# Tuning a nanobody against a RelE/ParE family toxin

The target is a type II toxin-antitoxin system RelE/ParE family toxin from Flavobacterium, possibly a single domain of it.

Target sequence: MNVIWAPQAKQDFWNNIDYLEAEWSEKVAQNFIDKVNATIKLLKNDNVLFIKTNYKSVYKIVITKHISLYYRIENTNLELLRFWNTFQDTEKFKL

Starting nanobody (VHH): EVQLVESGGGLVQPGGSLTLSCAASGFTFSRYAMAWYRQAPGKKRELVAGIRSDGRTYYMDSVKGRFTISRDNAKNSVYLQMNSLRAEDTAVYYCATGRYFITFGGLEFFDLWGQGTLVTVSS

In silico complex, binder last:
């Protein structure tokens, strides 16, 4: 299964790194990265329970308490769509 | 001048061993993650092994048990010990660095790369 990063997911990822460094530490940012690594591995290779969203074919999985991954599985592609931080303005959430 | 310089590549028979070295200069080596990537002809570059600033390591599945990454912060160097080499290990090997170690594809984290060292495994 190929992993595809949407442009907004890349931006979200680095914005979350900046947030975690500023509000916490580099150690916390690395821990978030470790959880992202584990989650992508799980989604590529394992059968897991998925949280459906209101968007067609889009699923949600919690990475950390405040950051969730929105993704889609299409034609053997794992598409990473958003890394949403709950401290962000929810009216800016768009897929 | 920020640089990564690889060495130790060469021709080796299947089952043989090589040690790759990557010497770093121009930055605070002890605070950075280091990684080895490889690129075979006609294939995409792939992560082989990595070592975080805290010493934790990562290996791709096909090299686990055969390859060992290590770092020497006093010498600003990272090493890749390659044992039990196979024909599929033939590639140009690149050293790379960044503040964080990232294992997932599709996101280029490392902007600083060495020039590469060729490893050929052939009978």
């Amino acid at each position: 299964m190929n992993v595809i990063w949407a442009p907004q997911a890349k931006q979200d990822f680095w914005n979350n790194i900046d947030y975690l460094e500023a509000e916490w530490s580099e150690k916390v940012a690395q821990n978030f990265i470790d959880k992202v690594n584990a989650t992508i591995k799980l989604l590529k290779n394992d059968n897991v329970l998925f949280i459906k969203t209101n968007y067609k074919s889009v699923y949600k999985i919690v990475i950390t308490k405040h950051i969730s991954l929105y993704y889609r599985i299409e034609n053997t592609n794992l598409e990473l769509l958003r890394f949403w931080n709950t401290f962000q303005d929810t009216e800016k959430f768009k897929l | 001048e920020v640089q990564l310089v690889e060495s130790g590549g060469g021709l080796v028979q299947p089952g043989g061993s090589l040690t790759l070295s990557c010497a770093a200069s121009g930055f605070t080596f002890s605070r950075y993650a280091m990684a080895w990537y490889r690129q075979a002809p006609g294939k995409k570059r792939e992560l082989v092994a990595g070592i975080r600033s805290d010493g934790r390591t990562y290996y791709m599945d096909s090299v686990k048990g055969r390859f060992t990454i290590s770092r020497d912060n006093a010498k600003n160097s990272v090493y890749l010990q390659m044992n039990s080499l196979r024909a599929e290990d033939t590639a140009v090997y690149y050293c790379a660095t960044g503040r964080y170690f990232i294992t997932f594809g599709g996101l280029e984290f490392f902007d600083l790369w060495g020039q590469g060292t060729l490893v050929t495994v052939s009978s």

The site spans target helices and a neighboring strand. Nonpolar target residues such as W5, F13, W14 and I33 are accompanied by polar Q30 and N37 and acidic E21, E26 and D34. The starting nanobody meets them mostly through its CDR3 loop, with salt bridges also coming from R31 in CDR1 and R52 in CDR2.

All structures and binding outcomes here are computed predictions, not assay results. Each round mutates the incumbent, the best design so far. Numbering is sequential along each chain and follows no antibody scheme, and residues belong to the nanobody unless identified as the target's.

## Round 1: What does R99->K + Y100->N do?

Prediction: Predicted binding is greatly reduced, so the starting design stays. In CDR3, R99 forms salt bridges with target E21 and E26, while Y100 lies against target I17, A29, Q30 and I33. The mutant cannot be placed reliably. Lysine keeps the charge, so losing the aromatic ring may be the greater cost, though the mutations are not separated.

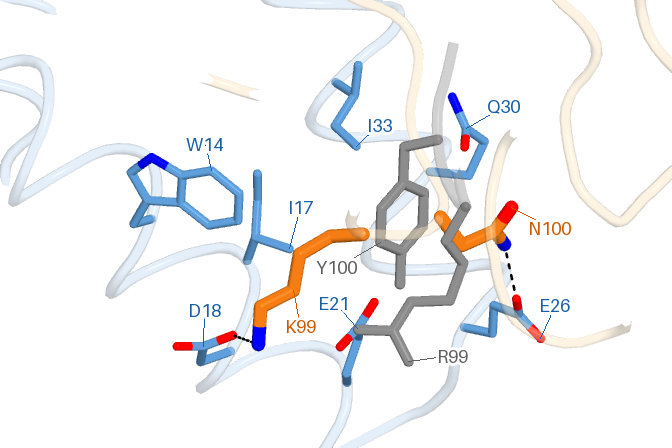
R99->K + Y100->N near target I17, E21, E26 and I33, with old side chains gray, new ones orange and target residues blue. Throughout, dashed lines are the polar contacts of just the one model drawn; the description keeps to bonds found in a majority of the models.

## Round 2: How does T103->V fare?

Prediction: Modelled binding improves, and V103 is carried forward. Valine replaces threonine's hydroxyl with a methyl, trading a side-chain hydrogen bond to target N37 for packing while keeping the backbone hydrogen bond. I102 also gains contact with target W5, and F109 with target K10, suggesting a better-seated loop.

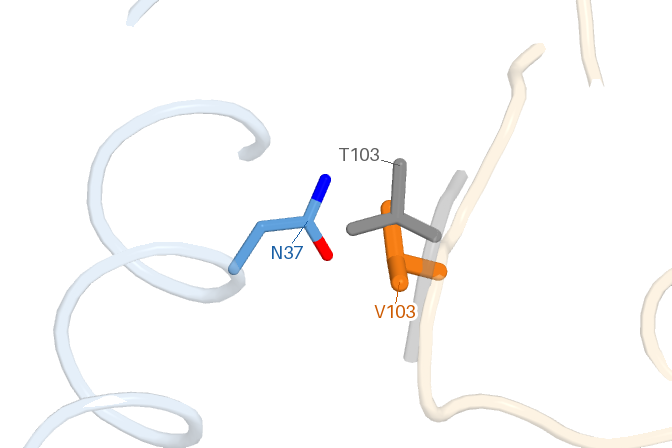
T103->V beside target N37.

## Round 3: What happens with F109->Y?

Prediction: This mutation reduces predicted binding and is dropped. F109, late in CDR3, nestles among target W5, K10, F13 and W14, whereas tyrosine finds no lasting contact. Its hydroxyl may be hard to accommodate in this arrangement of the loop.

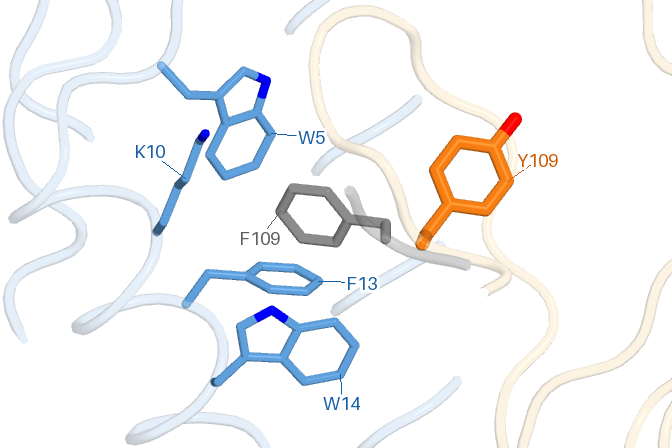
F109->Y with target W5, K10, F13 and W14.

## Round 4: What is the effect of G105->L?

Prediction: Computed binding is reduced, and the incumbent stands. G105 only grazes target W5, and leucine leaves the binding geometry uncertain. A branched, nonpolar side chain may suit this part of CDR3 poorly.

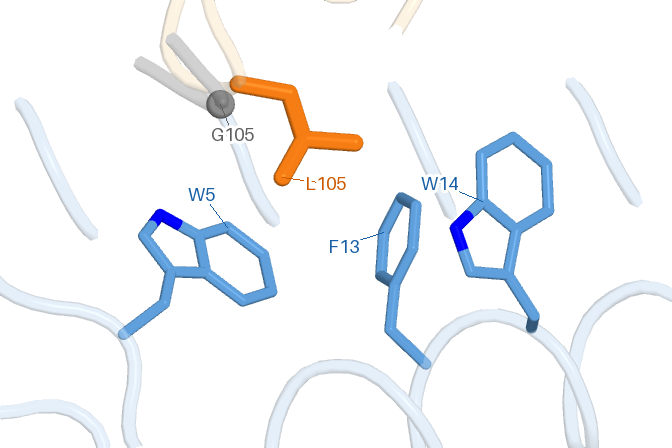
G105->L near target W5, F13 and W14.

## Round 5: What comes of R52->T + E108->I + F109->P?

Prediction: Predicted binding is sharply reduced, and none of these is kept. The mutations remove the charges pairing R52 with target D34 and E108 with target K10, along with the ring that F109 sets among the target's aromatics. No dependable complex emerges, and any of these losses could contribute.

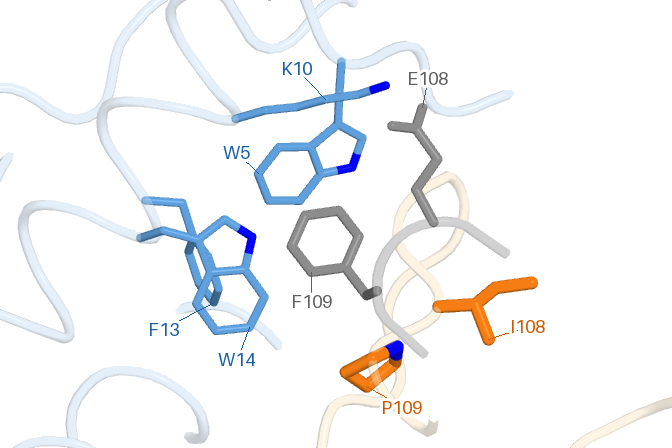
E108->I + F109->P with target W5, K10, F13 and W14.

## Round 6: What about V103->Q?

Prediction: Glutamine improves predicted binding and joins the incumbent. Like valine, it rests against target N37 and keeps the backbone hydrogen bond there. Its neighbor I102 exchanges contact with target W14 for target I33, but the contacts do not clearly explain the gain.

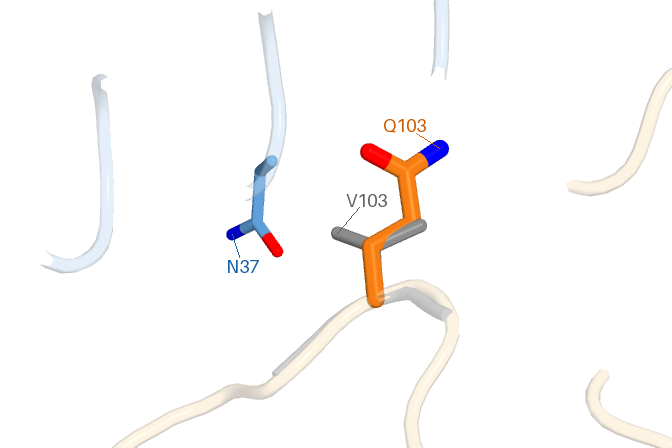
V103->Q beside target N37.

## Round 7: How does F101->N + F104->L + G105->H fare?

Prediction: Modelled binding is greatly reduced, so the set is discarded. In the incumbent, F104 contacts target V3, I40, K41 and K44, while F101 and G105 only brush the surface. The mutant has no trustworthy placement, leaving the cause unresolved.

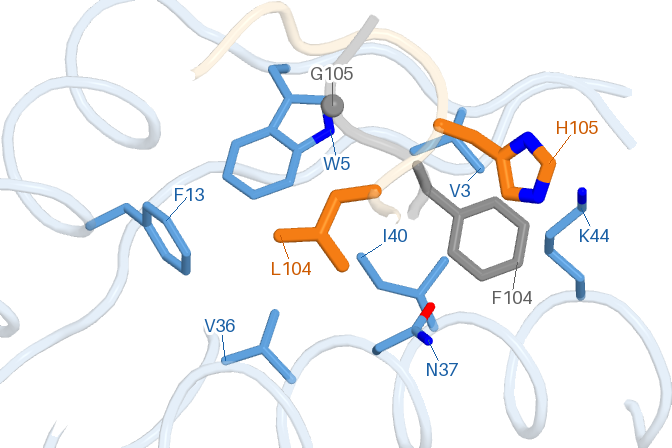
F104->L + G105->H near target V3, W5, I40 and K44.

## Round 8: What does I102->W + F104->I + F109->L do?

Prediction: A large reduction in predicted binding leaves the incumbent in place. W102 reaches further, to target V36 and N37, but I104 loses the backbone hydrogen bond to target W5, and L109 lets go of target W5 and K10. All remain hydrophobic, which suggests that shape matters too.

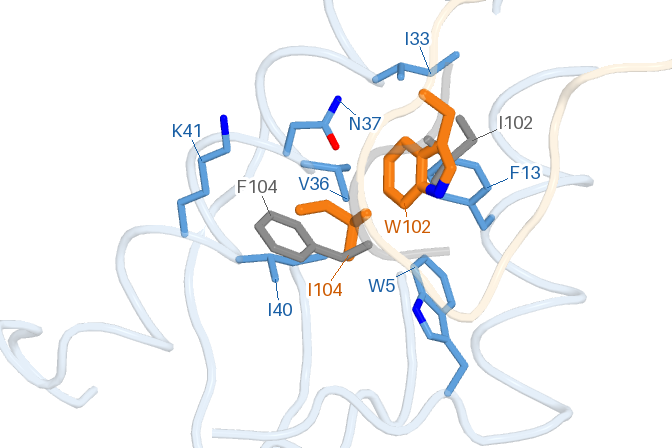
I102->W + F104->I with target W5, F13, N37 and I40.

## Round 9: What happens with F104->L + G105->D + F109->Y?

Prediction: Predicted binding is improved, making this the incumbent. The pose shifts, and L104 settles against target W5, F13, V36 and N37. D105 takes over the contact with target V3 and the backbone hydrogen bond to target W5, adding a salt bridge to target K44. Y109 leans on target W14.

F104->L and F109->Y both appear in earlier rejected designs, so their value seems to depend on context. The new charge pair may help anchor the shifted loop, though no mutation is isolated.

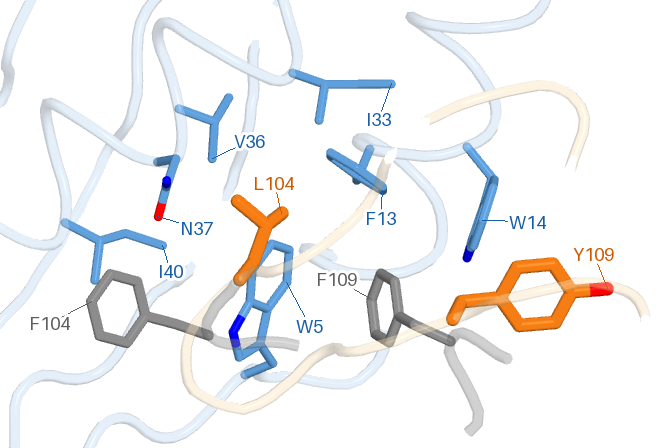
F104->L + F109->Y among target W5, F13, W14, V36 and N37.

## Round 10: What comes of G55->R + Q103->V?

Prediction: Together they improve computed binding, and both are kept. Position 55 in CDR2 has no persistent target contact before or after, and either residue at 103 merely skims target N37. The contacts do not explain this result.

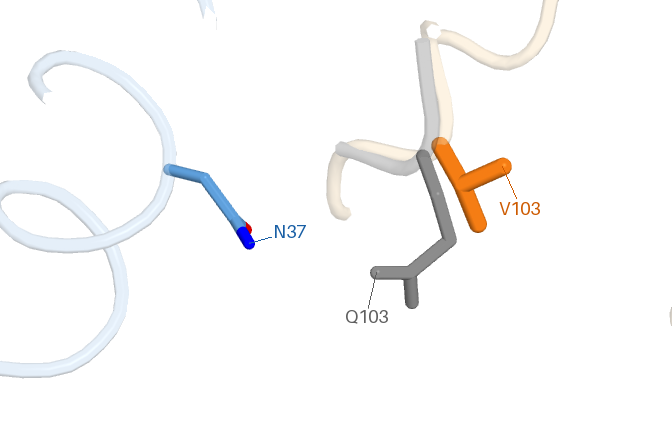
Q103->V beside target N37.

## Round 11: What is the effect of Y109->F?

Prediction: Predicted binding is essentially unchanged, so Y109 stays. Either ring rests on target W14. Unlike in round 3, the hydroxyl seems to matter little, perhaps because the ring no longer sits among several target aromatics.

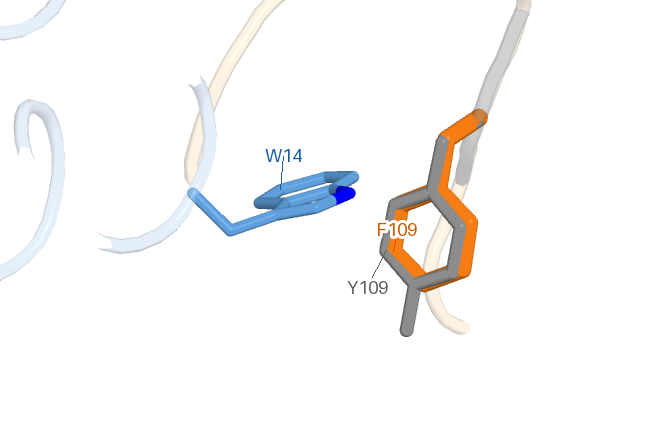
Y109->F beside target W14.

## Round 12: How does D105->E fare?

Prediction: Modelled binding holds about level, and D105 remains. Glutamate preserves the contact with target V3, the backbone hydrogen bond to target W5 and the salt bridge to target K44. An acid of either length appears to serve.

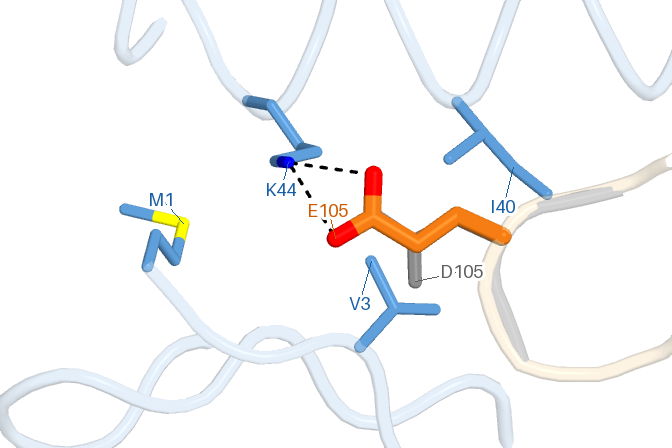
D105->E with target M1, V3, I40 and K44.

## Round 13: What about L104->F?

Prediction: Restoring phenylalanine greatly reduces predicted binding, so leucine stays. The ring keeps leucine's partners and adds target I33 and V36, yet F101 loses its backbone hydrogen bond to target Q30. In the shifted pose, the extra bulk may unsettle the rest of the loop. Touching more of the target need not mean fitting it better.

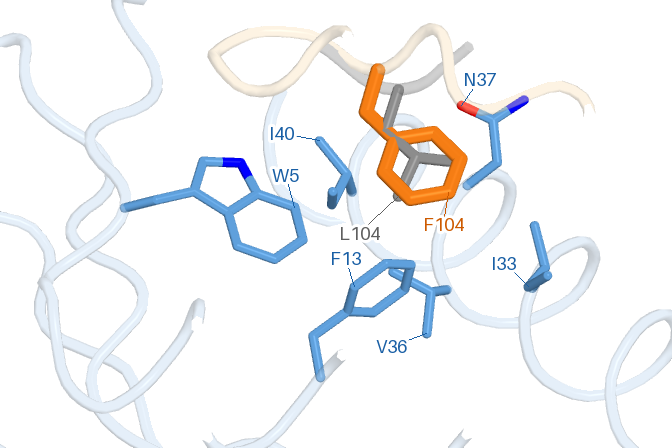
L104->F among target W5, F13, I33, V36 and N37.

## Round 14: What does R99->K + D105->E + L107->F do?

Prediction: The set leaves predicted binding roughly unchanged and is not adopted. K99 still pairs with target E21 and E26, and E105 with target K44. L107 in CDR3 covers target W5 and F13, and phenylalanine extends this to target K10 and W14. Keeping each position's chemical character may explain the tolerance.

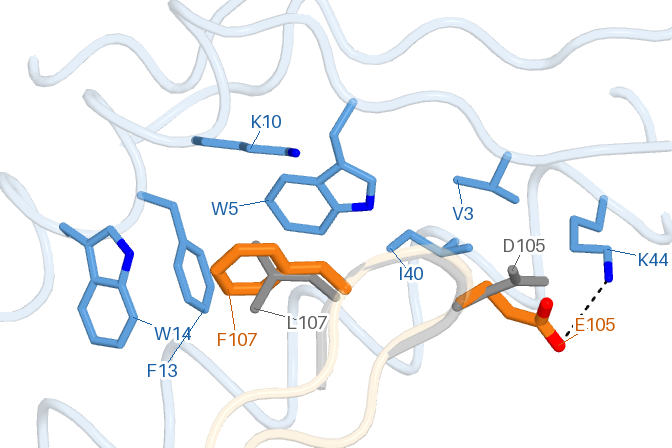
D105->E + L107->F near target V3, W5, F13, W14 and K44.

## Round 15: What happens with L104->F + L107->E?

Prediction: Computed binding is strongly reduced, and the incumbent holds. E107 loses contact with target F13 and brings a charge against target W5, while D105 loses its backbone hydrogen bond to that tryptophan. Since L104->F is already very costly alone, the glutamate's share is unclear.

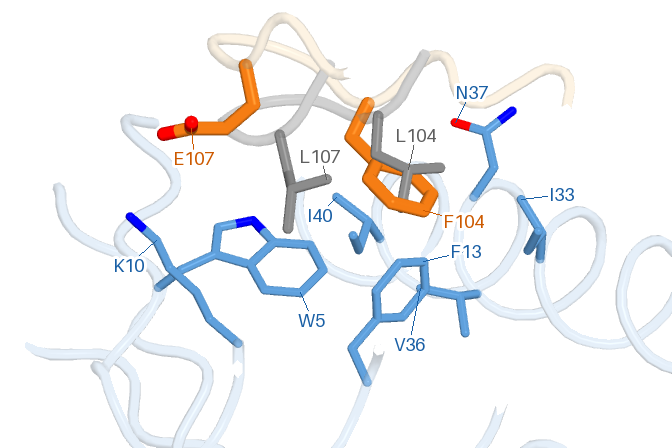
L104->F + L107->E with target W5, F13, I33 and I40.

## Round 16: How does L104->Y + G106->I fare?

Prediction: The pair greatly reduces predicted binding and is dropped. Y104 sits by target N37 and I40, while I106 occupies target W5 and F13 in place of L104 and L107. The salt bridge from D105 to target K44 also disappears. Added bulk at either position may be rearranging the loop.

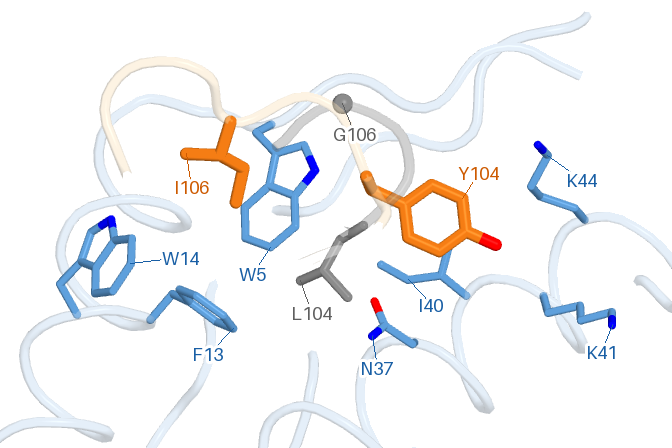
L104->Y + G106->I near target W5, F13, N37, I40 and K44.

## Round 17: What is the effect of R52->N?

Prediction: Predicted binding is reduced, so R52 is retained. The short, neutral asparagine gives up the salt bridge to target D34 and only grazes target Q30. Nearby R56 pairs with target D34 instead, apparently without making up the loss.

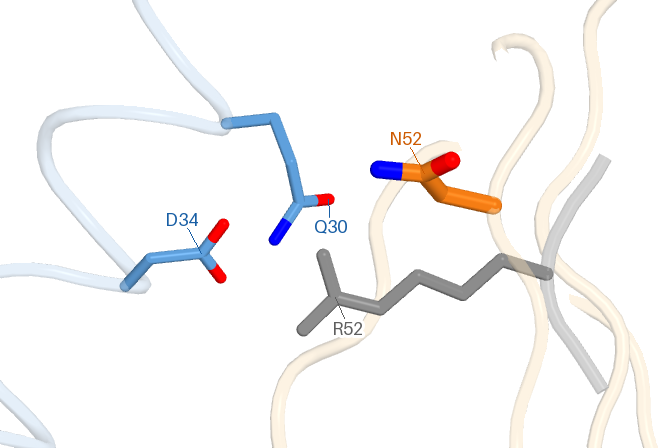
R52->N with target Q30 and D34.

## Round 18: What comes of R99->K + F101->L + L107->F?

Prediction: Modelled binding is sharply reduced, and the incumbent stays. K99 and F107 make the same contacts as in round 14, but L101 lacks F101's backbone hydrogen bond to target Q30. That makes F101->L the likeliest cause, although round 14 also carries D105->E, so the comparison is imperfect.

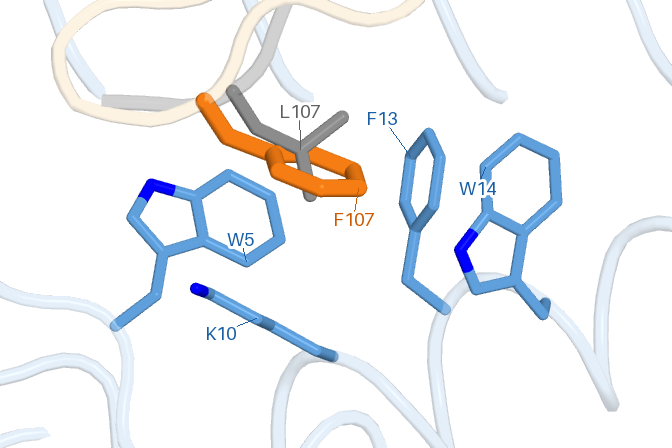
L107->F among target W5, K10, F13 and W14.

## The best design

The round 10 design is the overall best, with a confidently modelled interface and predicted binding far better than the start. It carries G55->R + T103->V + F104->L + G105->D + F109->Y.

Final sequence: EVQLVESGGGLVQPGGSLTLSCAASGFTFSRYAMAWYRQAPGKKRELVAGIRSDRRTYYMDSVKGRFTISRDNAKNSVYLQMNSLRAEDTAVYYCATGRYFIVLDGLEYFDLWGQGTLVTVSS

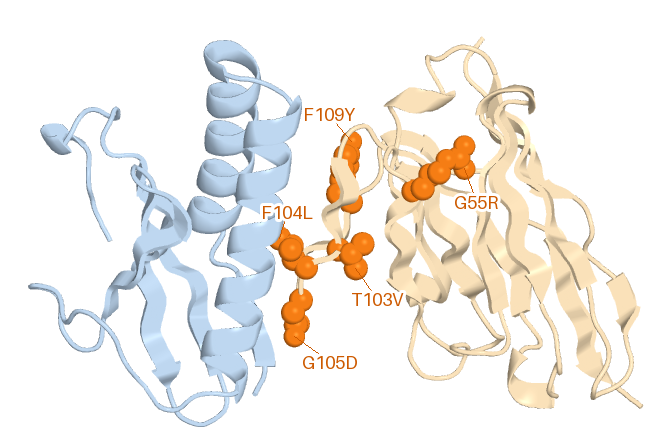
The whole final complex, with the target pale blue, the nanobody pale orange and side chains that differ from the start as orange spheres.

## What this target wants from a binder

The predictions favor a hydrophobic CDR3 supported by complementary charges. Y100 covers the region around target I17 and I33 and hydrogen-bonds to target E21, while F101 makes a backbone hydrogen bond to target Q30. I102, L104 and L107 gather around target F13 and its aromatic neighbors. In the final pose, leucine is preferred at 104, leucine or phenylalanine appears acceptable at 107, and tyrosine or phenylalanine at 109 suits target W14.

The favored charges are arginine at 52 for target D34, arginine or probably lysine at 99 for target E21 and E26, and either acid at 105 for target K44. Positions 55 and 103 offer no clear rule.

In this pose, the predictions argue against an aromatic ring at 104 and against losing the charge at 52. Less certainly, because these come only in combinations, they disfavor removing the rings at 100 or 101, adding bulk at 102 or 106, and placing an acid at 107. Preferences can change when the loop moves, so a mutation rejected in one pose is worth revisiting in another.